# Designing a minibinder for a Saccharospirillum DNA polymerase

The target is a DNA-directed DNA polymerase from Saccharospirillum, or possibly one domain of it: MSSALPVWLQPANDRLMLAYRAERLPHAVLIIGRVGDGLHHFGQRLSHQLLCTAATDRPCGQCRACQLVAAGSHPDQRVIEPEGKSETIKVDAIRDIANFMHETAQQGGNKVIRLTRADRMNNNAANALLKMLEEPTANTFLLLETESLSRLLPTVRSRCRLLRLDRPTLEQAQQYLDQHNVTERVEDRLALTAGAPLAAVELTDDTLSAWQERVERFRQERGFSDLAAFIAQQDSDALLTQLMIWIDSAVHQQFHTNTPISNLDAPVVTPLSGLPSTQLFAFRDLIIRLKESLAGQANLNAQLWSEQLASRWLELTSR

The starting binder has 64 residues: SLTEYFREVLSWGDEYGNEKDRRRLYKIAIKVRKPNKTPEEEEEIAKELDELLSKFKKLARELE

A model of the two together, with the target as the first chain:
């Protein structure tokens, strides 16, 4: 059973369902939003509503379609996600959709296809999708979900109805956390997630404490061996993401943009913003190279990458 | 000024740009902060910024 939508997403959902009832919902909708604001929640809920057979107030929770959705087994729904270590949607997955689109709905209603990370299609997959976008099948709906409109081919974008989801206000985000019984460290959670309430709810106390410990250690630690050992104990993706946020925040501070800086990160970011831009960007390039290496070679050179990062951080922040 | 123009384009890039755009903006940032630029250097930087801003504004229009 899909959960009720967060309040800031309800107006967009109402508009799409009104269009559906008026028989004007396009066959392909490209939904743009942050995962932490409920992007996938929105797509899942919309799919459930389209599969439900009730005349009004979908999803009803009582029809056969709703029972099948709740069991995770509705035969007229397909969810396509990235596969393998590359996390890519390949052309074969898209070609399988074409076969599904030509089949008669097994439950006699709508068919729904979700591409939950549409920006992860490679070029071959995206080009294969164009044919399906141009030749709609009755009672079949294609939902593309992405955080990044600019990563999709213009030819795909031009064939979809574009829908950018609203972001929550601070008050709505705070209320969402309260409704989910998250009452501790609310300001920290929202600061670390750039105001994204679903992401803020998912943060654990361990994640928050690890973030704070990294701030303290990277700000204060001057011993190469101790810093390298600390880095080696960290979740590499979480650490490299945090460092990227610090560099990007420092650059925005150098140019006095309106981008807010987390109070948790300020003790590290503010000193970084006083460093030459060339040194910040060189360090950023190291972060990118390390992220690429670790994604492709999961267990390779753990000691090497931690020592490289420690050495370069100490070099960057000396004096 | 060139710095104010860069700040504007950076803000657009935050909303509409991908990682490749951000890296390009950061390379431009180095040029923007270079002291004693010639008028020709400033014009070249402004052209690079124009290209990116045009891309971002086009994406924004798609969402209208």
């Amino acid at each position: 059973m899909s959960s009720a939508l967060p309040v800031w997403l309800q107006p967009a959902n109402d508009r799409l369902m009104l269009a559906y009832r008026a028989e004007r919902l396009p066959h392909a909708v490209l939904i743009i939003g942050r995962v932490g604001d409920g992007l996938h929640h929105f797509g899942q809920r919309l799919s459930h509503q389209l599969l439900c057979t009730a005349a009004t107030d979908r999803p009803c929770g009582q029809c056969r379609a709703c029972q099948l959705v709740a069991a995770g087994s509705h035969p007229d729904q397909r969810v396509i996600e990235p596969e393998g270590k590359s996390e890519t949607i390949k052309v074969d997955a898209i070609r399988d959709i074409a076969n599904f689109m030509h089949e008669t709905a097994q439950q006699g209603g709508n068919k729904v296809i979700r591409l939950t990370r549409a920006d992860r299609m490679n070029n071959n997959a995206a080009n294969a999708l164009l044919k399906m976008l141009e030749e709609p099948t009755a009672n079949t709906f294609l939902l593309l979900e992405t955080e990044s409109l600019s990563r999709l081919l213009p030819t795909v974008r031009s064939r979809c109805r574009l829908l950018r989801l609203d972001r929550p206000t601070l008050e709505q985000a705070q209320q969402y956390l309260d409704q989910h019984n998250v009452t501790e460290r609310v300001e920290d959670r929202l600061a670390l997630t750039a105001g994204a309430p679903l992401a803020a709810v998912e943060l654990t106390d361990d994640t928050l404490s690890a973030w704070q410990e990294r701030v303290e250690r990277f700000r204060q630690e001057r011993g190469f061996s101790d810093l390298a050992a600390f880095i080696a104990q960290q979740d590499s993706d979480a650490l490299l993401t945090q460092l990227m946020i610090w560099i990007d925040s420092a650059v925005h501070q150098q140019f006095h943009t309106n981008t807010p800086i987390s109070n948790l990160d300020a003790p590290v970011v503010t000193p970084l913003s006083g460093l030459p831009s060339t040194q910040l960007f060189a360090f950023r390039d190291l972060i990118i190279r390390l992220k690429e290496s670790l994604a492709g070679q999961a267990n390779l050179n753990a000691q090497l990458w931690s020592e490289q990062l420690a050495s370069r951080w100490l070099e960057l922040t000396s004096r | 000024s060139l710095t104010e123009y860069f700040r504007e384009v950076l803000s657009w890039g935050d909303e509409y740009g991908n990682e490749k755009d951000r890296r390009r903006l950061y390379k431009i940032a180095i040029k923007v902060r270079k002291p004693n630029k010639t008028p020709e250097e400033e014009e070249e930087i402004a052209k690079e910024l124009d290209e990116l801003l045009s891309k971002f504004k086009k994406l924004a229009r798609e969402l209208e």

The site has three neighbouring parts. The binder's first helix lies against target H252 and F255, its second crosses target D248, V251, F281 and R284, and its third meets target L149 and L162, near the positively charged R151, R157 and R164. All mutations are in the binder, and residues numbered above 64 belong to the target.

Structures and outcomes here are computed rather than measured, with each change in binding reflecting how a structure prediction model rates that variant's interface. Every round starts from the incumbent, the best design so far, and is compared with it.

## The basic patch and the flanking helices

Q: Binder N18 sits in the loop between the first two helices and only grazes target S150 and R151. What does N18D do?

A: Predicted affinity rises, and N18D enters the incumbent. D18 grazes the same residues, so the contacts alone do not explain the gain. A plausible reason is that aspartate's negative charge attracts R151 without needing close packing.

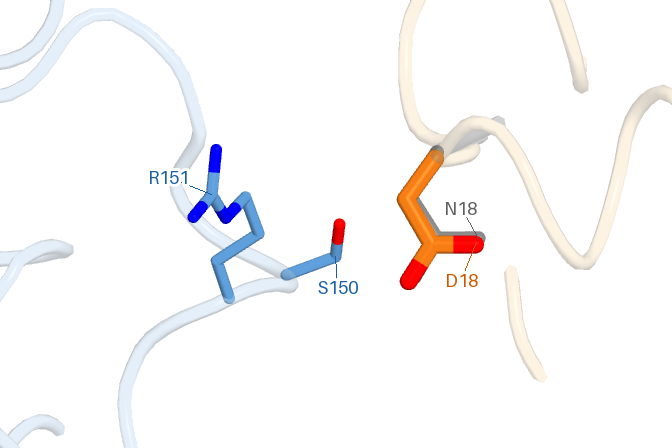
N18D beside target S150 and R151, with the old side chain gray, the new one orange and target residues blue. Throughout, dashed lines are the polar contacts of just the one model drawn; the text follows the consensus of the predictions, so the two can differ.

Q: On the third helix, L59 rests against target L149 and S150, while E62 forms a salt bridge with R157. How do L59E and E62D fare together?

A: They are expected to hurt badly and are dropped. E59 takes over the bridge to R157, and D62 merely brushes L162. The binder seems to have given up hydrophobic packing just to relocate a salt bridge, although the two mutations' effects cannot be separated.

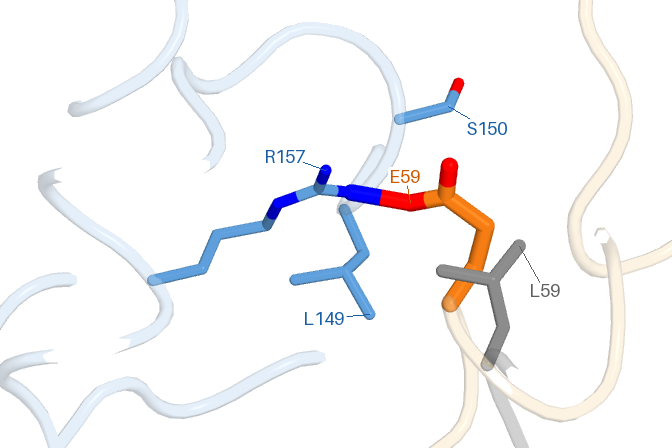
L59E with target L149, S150 and R157.

Q: L10 on the first helix leans on target H252, and I30 on the second meets T278 and F281. What follows from L10Q with I30L?

A: The pair is far inferior by the score, so the incumbent stays. Q10 hydrogen-bonds to H256 instead of packing against H252, and L30 touches S277, T278 and F281. Other contacts shift too: binder R7 leaves T257 to pack against F255 and H256, and binder K27 loses F281. Either mutation could be unsettling the fit.

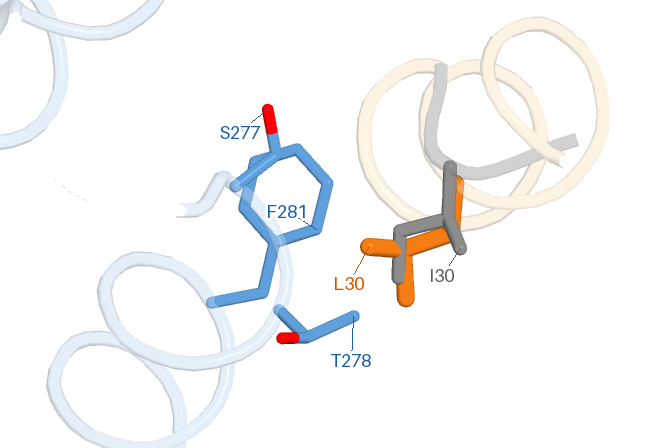
I30L with target S277, T278 and F281.

Q: D18 lightly touches target S150 and R151. On the second helix, R22 lies against target R284, placing two positive charges together. What happens with D18Q and R22H?

A: Predicted affinity falls, and neither is kept. Q18 packs against S150 and hydrogen-bonds to its backbone, while H22 scarcely reaches R284. Losing the loop's negative charge, or the packing of R22, may cost more than the new bond and reduced repulsion return.

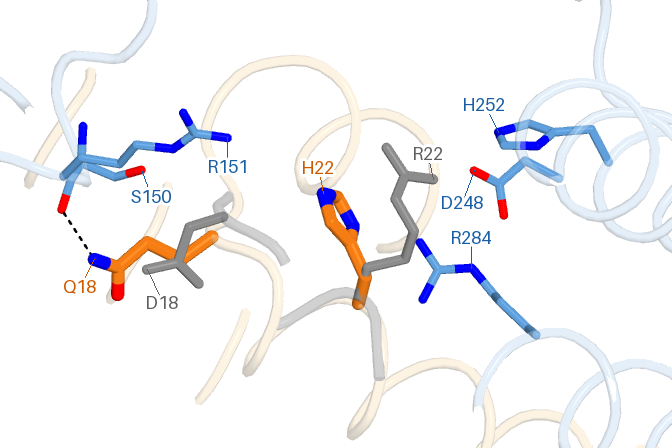
D18Q and R22H with target S150, R151, D248, H252 and R284.

Q: With D18 still skimming S150 and R151, and K27 on the second helix resting on target F281, what comes of D18P plus K27T?

A: They are predicted to weaken binding greatly and are discarded. The model cannot place this binder reliably, leaving no new contacts to interpret. Proline might distort the loop, and threonine is shorter than lysine and less suited to a helix.

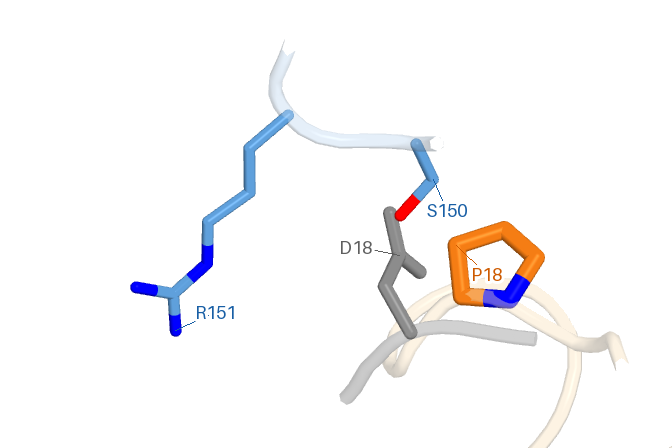
D18P with target S150 and R151.

Q: D14 on the first helix hydrogen-bonds to target H252. D14E keeps the charge and adds one carbon. Which way does the prediction move?

A: The mutation is expected to hurt, so D14 remains. E14 keeps the hydrogen bond and also packs against H252, so the contacts offer no explanation. Perhaps the longer, more flexible side chain costs more to hold in place.

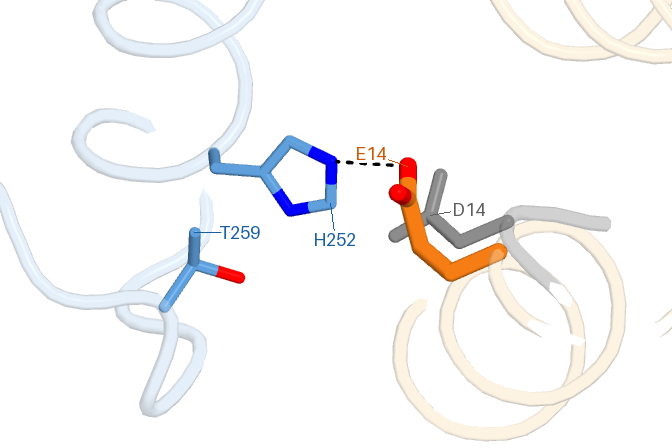
D14E with target H252 and T259.

Q: R23 on the second helix makes glancing contact with target F281, R284 and I288. L63 on the third nestles among L149, L162 and R164. What do R23I and L63A bring?

A: Predicted affinity falls steeply, and the incumbent stands. I23 packs against I288, but A63 hardly reaches the leucine's former partners, and binder E15 loses its salt bridge to R164. Uncovering this hydrophobic patch is a likely cause, though R23I may contribute.

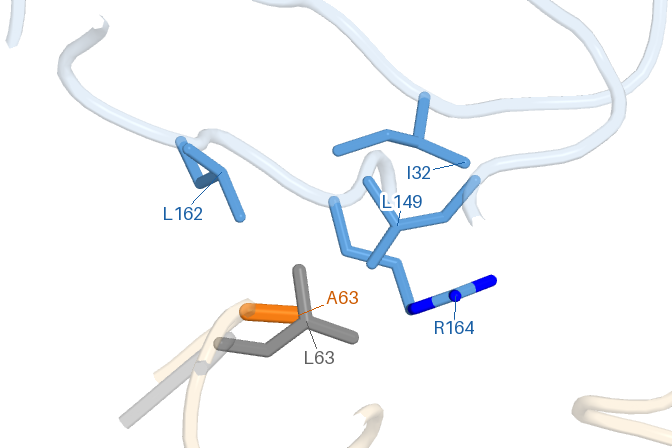
L63A with target I32, L149, L162 and R164.

## The surface around V251 and F255

Q: Y26, in the middle of the second helix, hydrogen-bonds to target D248 and packs against D248, V251, F281 and R284. How does Y26L compare?

A: Leucine is inferior by the score and is not adopted. It still touches V251, F281 and R284 but loses D248 entirely. Binder R22 no longer crowds the like charge of R284, yet that does not compensate. Leucine probably covers less of this surface than a ring does.

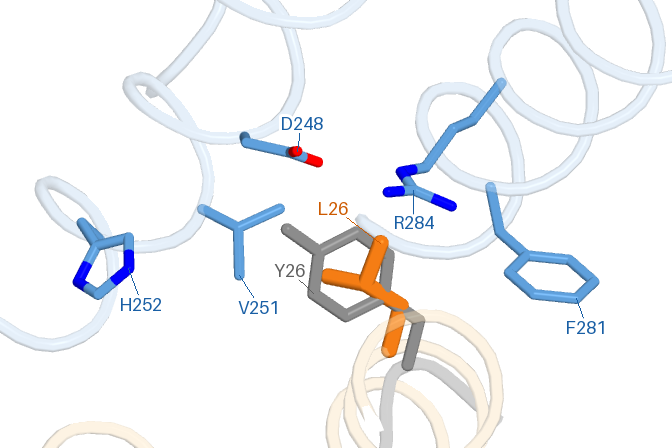
Y26L with target D248, V251, H252, F281 and R284.

Q: Starting from the same tyrosine, spanning D248, V251, F281 and R284, what about Y26V?

A: This is expected to hurt severely, and Y26 stays. No trustworthy binding arrangement emerges. Valine is smaller than leucine and branches next to the backbone, so it may both leave a gap and destabilize the helix.

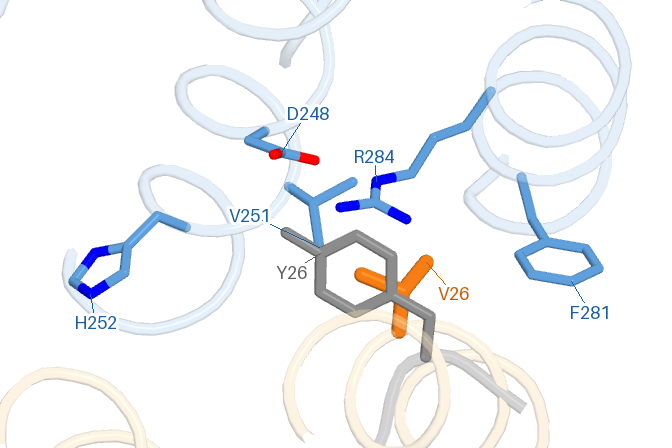
Y26V with target D248, V251, H252, F281 and R284.

Q: Y26F removes the hydroxyl that bonds to target D248. It comes with I28L, at a second-helix position that has no consistent target contact. What is the result?

A: The pair is predicted to strengthen binding, and both mutations join the incumbent. F26 packs against D248, V251, H252 and R284, exchanging F281 for H252, while L28 remains without a steady target partner. The ring may settle more favorably when it has no hydroxyl to accommodate, but this round alone cannot assign the credit.

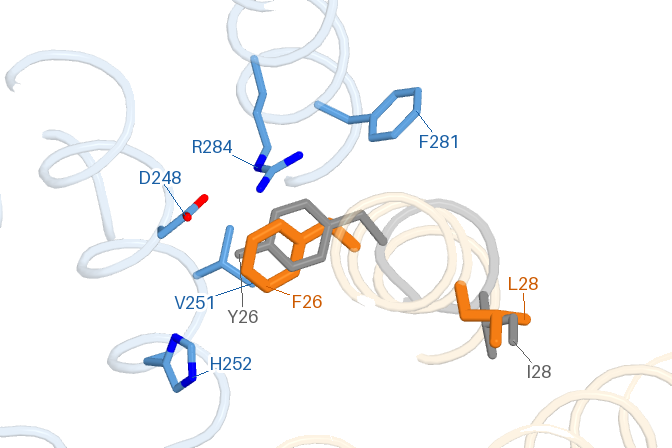
Y26F and I28L with target D248, V251, H252, F281 and R284.

Q: F26 now lies against D248, V251, H252 and R284. What if F26Y restores the hydroxyl while L28 stays?

A: Predicted affinity falls, so F26 is retained. Tyrosine regains the D248 hydrogen bond and trades H252 back for F281, and binder R22 packs against R284. This isolates a preference for phenylalanine. The hydrogen bond may not repay the cost of stripping water from the hydroxyl and carboxylate.

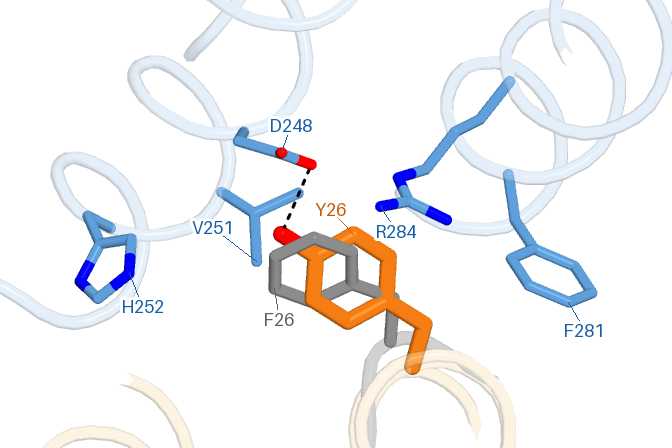
F26Y with target D248, V251, H252, F281 and R284.

Q: In the incumbent, D18 just brushes target S150, and A29 on the second helix sits against F255. How does the binder respond to D18T and A29F?

A: The variant is greatly inferior by the score and is set aside. Its position on the target is too uncertain to read. A ring may not fit where alanine's methyl group meets F255, but the loop also loses its charge, so the cause remains open.

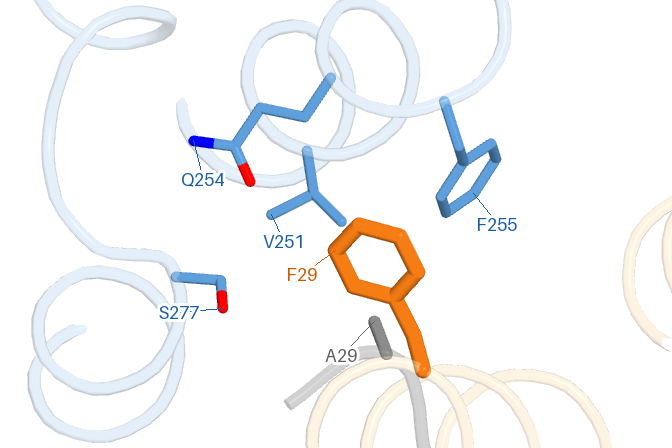
A29F with target V251, Q254, F255 and S277.

Q: F6 presses on target F255 from the first helix. What does F6L, one hydrophobic residue for another, do?

A: It is predicted to weaken binding sharply, and F6 is kept. L6 still touches F255, but binder L10 moves from H252 to F255, binder V32 loses F255, and binder R33 stops packing against Q254. The larger ring appears to organize how both helices enclose F255.

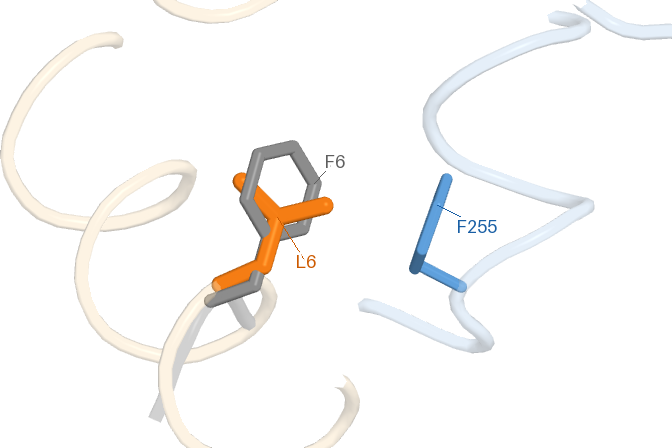
F6L with target F255.

## The S150 edge and the second helix

Q: Y16, at the end of the first helix, hydrogen-bonds to target R164. I30 lies against S277, T278 and F281. Where do Y16F and I30G lead?

A: The pair is superior by the score, and both are carried forward. F16 gives up the bond to R164, but F16 and D18 now make backbone hydrogen bonds to S150. G30 only skims S277 and T278. Glycine usually destabilizes helices, yet less bulk here might let the binder settle toward S150. Removing the hydroxyl at 16 could equally be responsible.

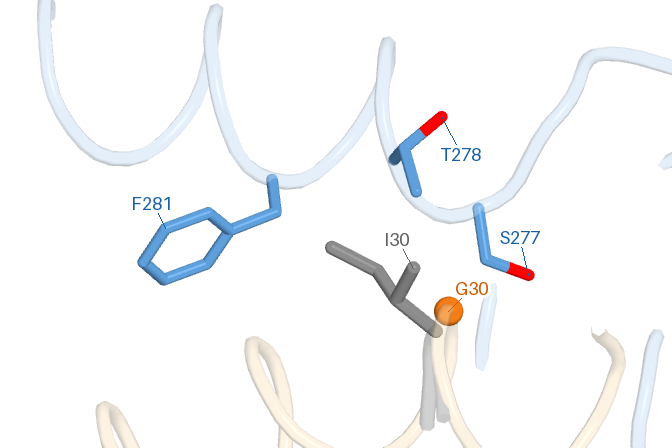
I30G with target S277, T278 and F281.

Q: L59 still rests on target L149 and S150. What is the effect of L59Q, which introduces a polar but uncharged side chain?

A: It is expected to hurt, so leucine stays. Q59 makes only faint contact with L149, S150 and R157, and the backbone bonds from F16 and D18 to S150 disappear. Hydrophobic packing here probably helps seat the loop as well. The earlier round containing L59E fits a preference for a nonpolar residue.

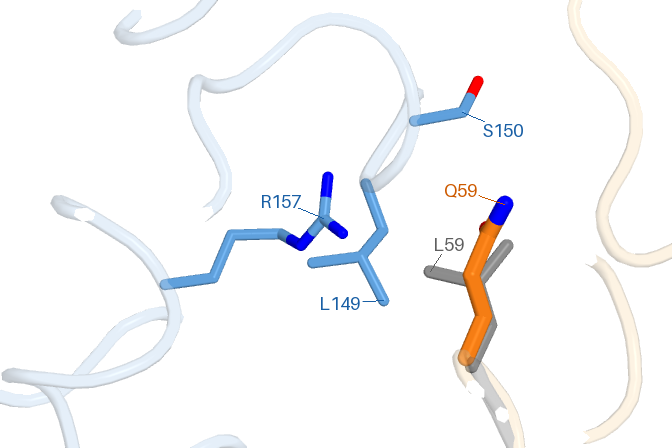
L59Q with target L149, S150 and R157.

Q: Back on the second helix, F26 covers D248, V251, H252 and R284. What does F26P do?

A: Predicted affinity falls a long way, leaving the incumbent unchanged. The model finds no dependable placement for this variant. Proline removes the aromatic ring and cannot donate a helical backbone hydrogen bond, so it probably disrupts both packing and fold.

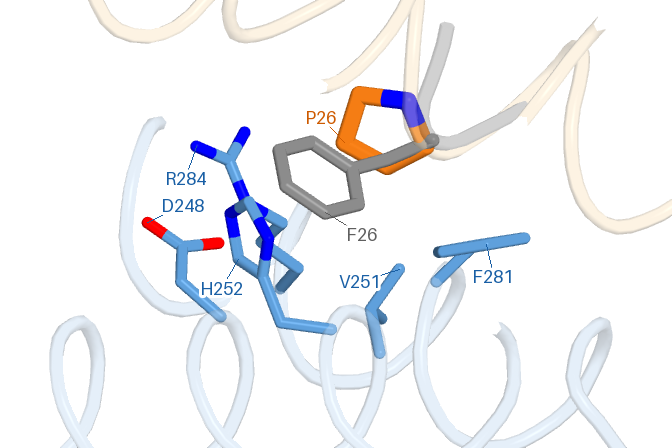
F26P with target D248, V251, H252, F281 and R284.

## The whole interface

The best design carries N18D, Y26F, I28L, Y16F and I30G. It is far superior to the start by the score, and its interface is predicted with confidence.

Its sequence is: SLTEYFREVLSWGDEFGDEKDRRRLFKLAGKVRKPNKTPEEEEEIAKELDELLSKFKKLARELE

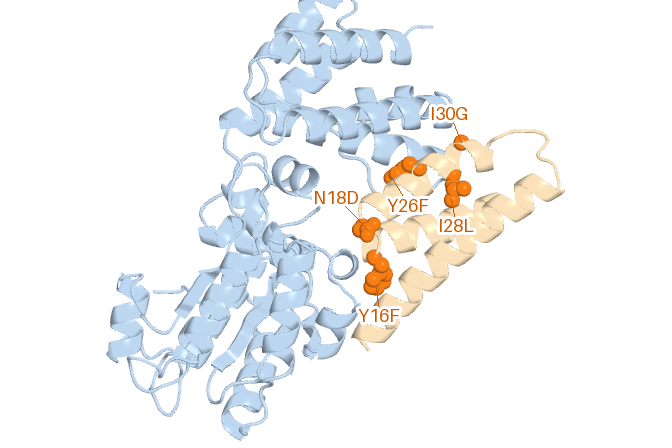
The final complex, with the target pale blue, the binder pale orange and side chains that differ from the start as orange spheres.

The predictions favor hydrophobic anchors on all three binder helices. The clearest evidence comes from single mutations: phenylalanine at 6 against target F255, phenylalanine at 26 against V251 and H252, and leucine at 59 against L149. Paired mutations suggest, less firmly, keeping leucine at 10 and 63 and a small residue at 29. F16 and G30 are supported only together, and L28 has no demonstrated benefit of its own.

Among polar positions, the predictions favor aspartate at 18 near target R151 and aspartate over glutamate at 14 beside H252. The modelled interface also has salt bridges from binder E15, E19, R23 and E62 to target R164, R284, D285 and R157, respectively, though none is tested alone.

The predictions argue against shrinking the aromatic anchors, putting proline at 26 or making position 59 polar. Extra hydrogen bonds are an unreliable guide, since several variants gain one and still lose predicted affinity. On this target, the predictions favor well-fitted nonpolar side chains with complementary charges around them.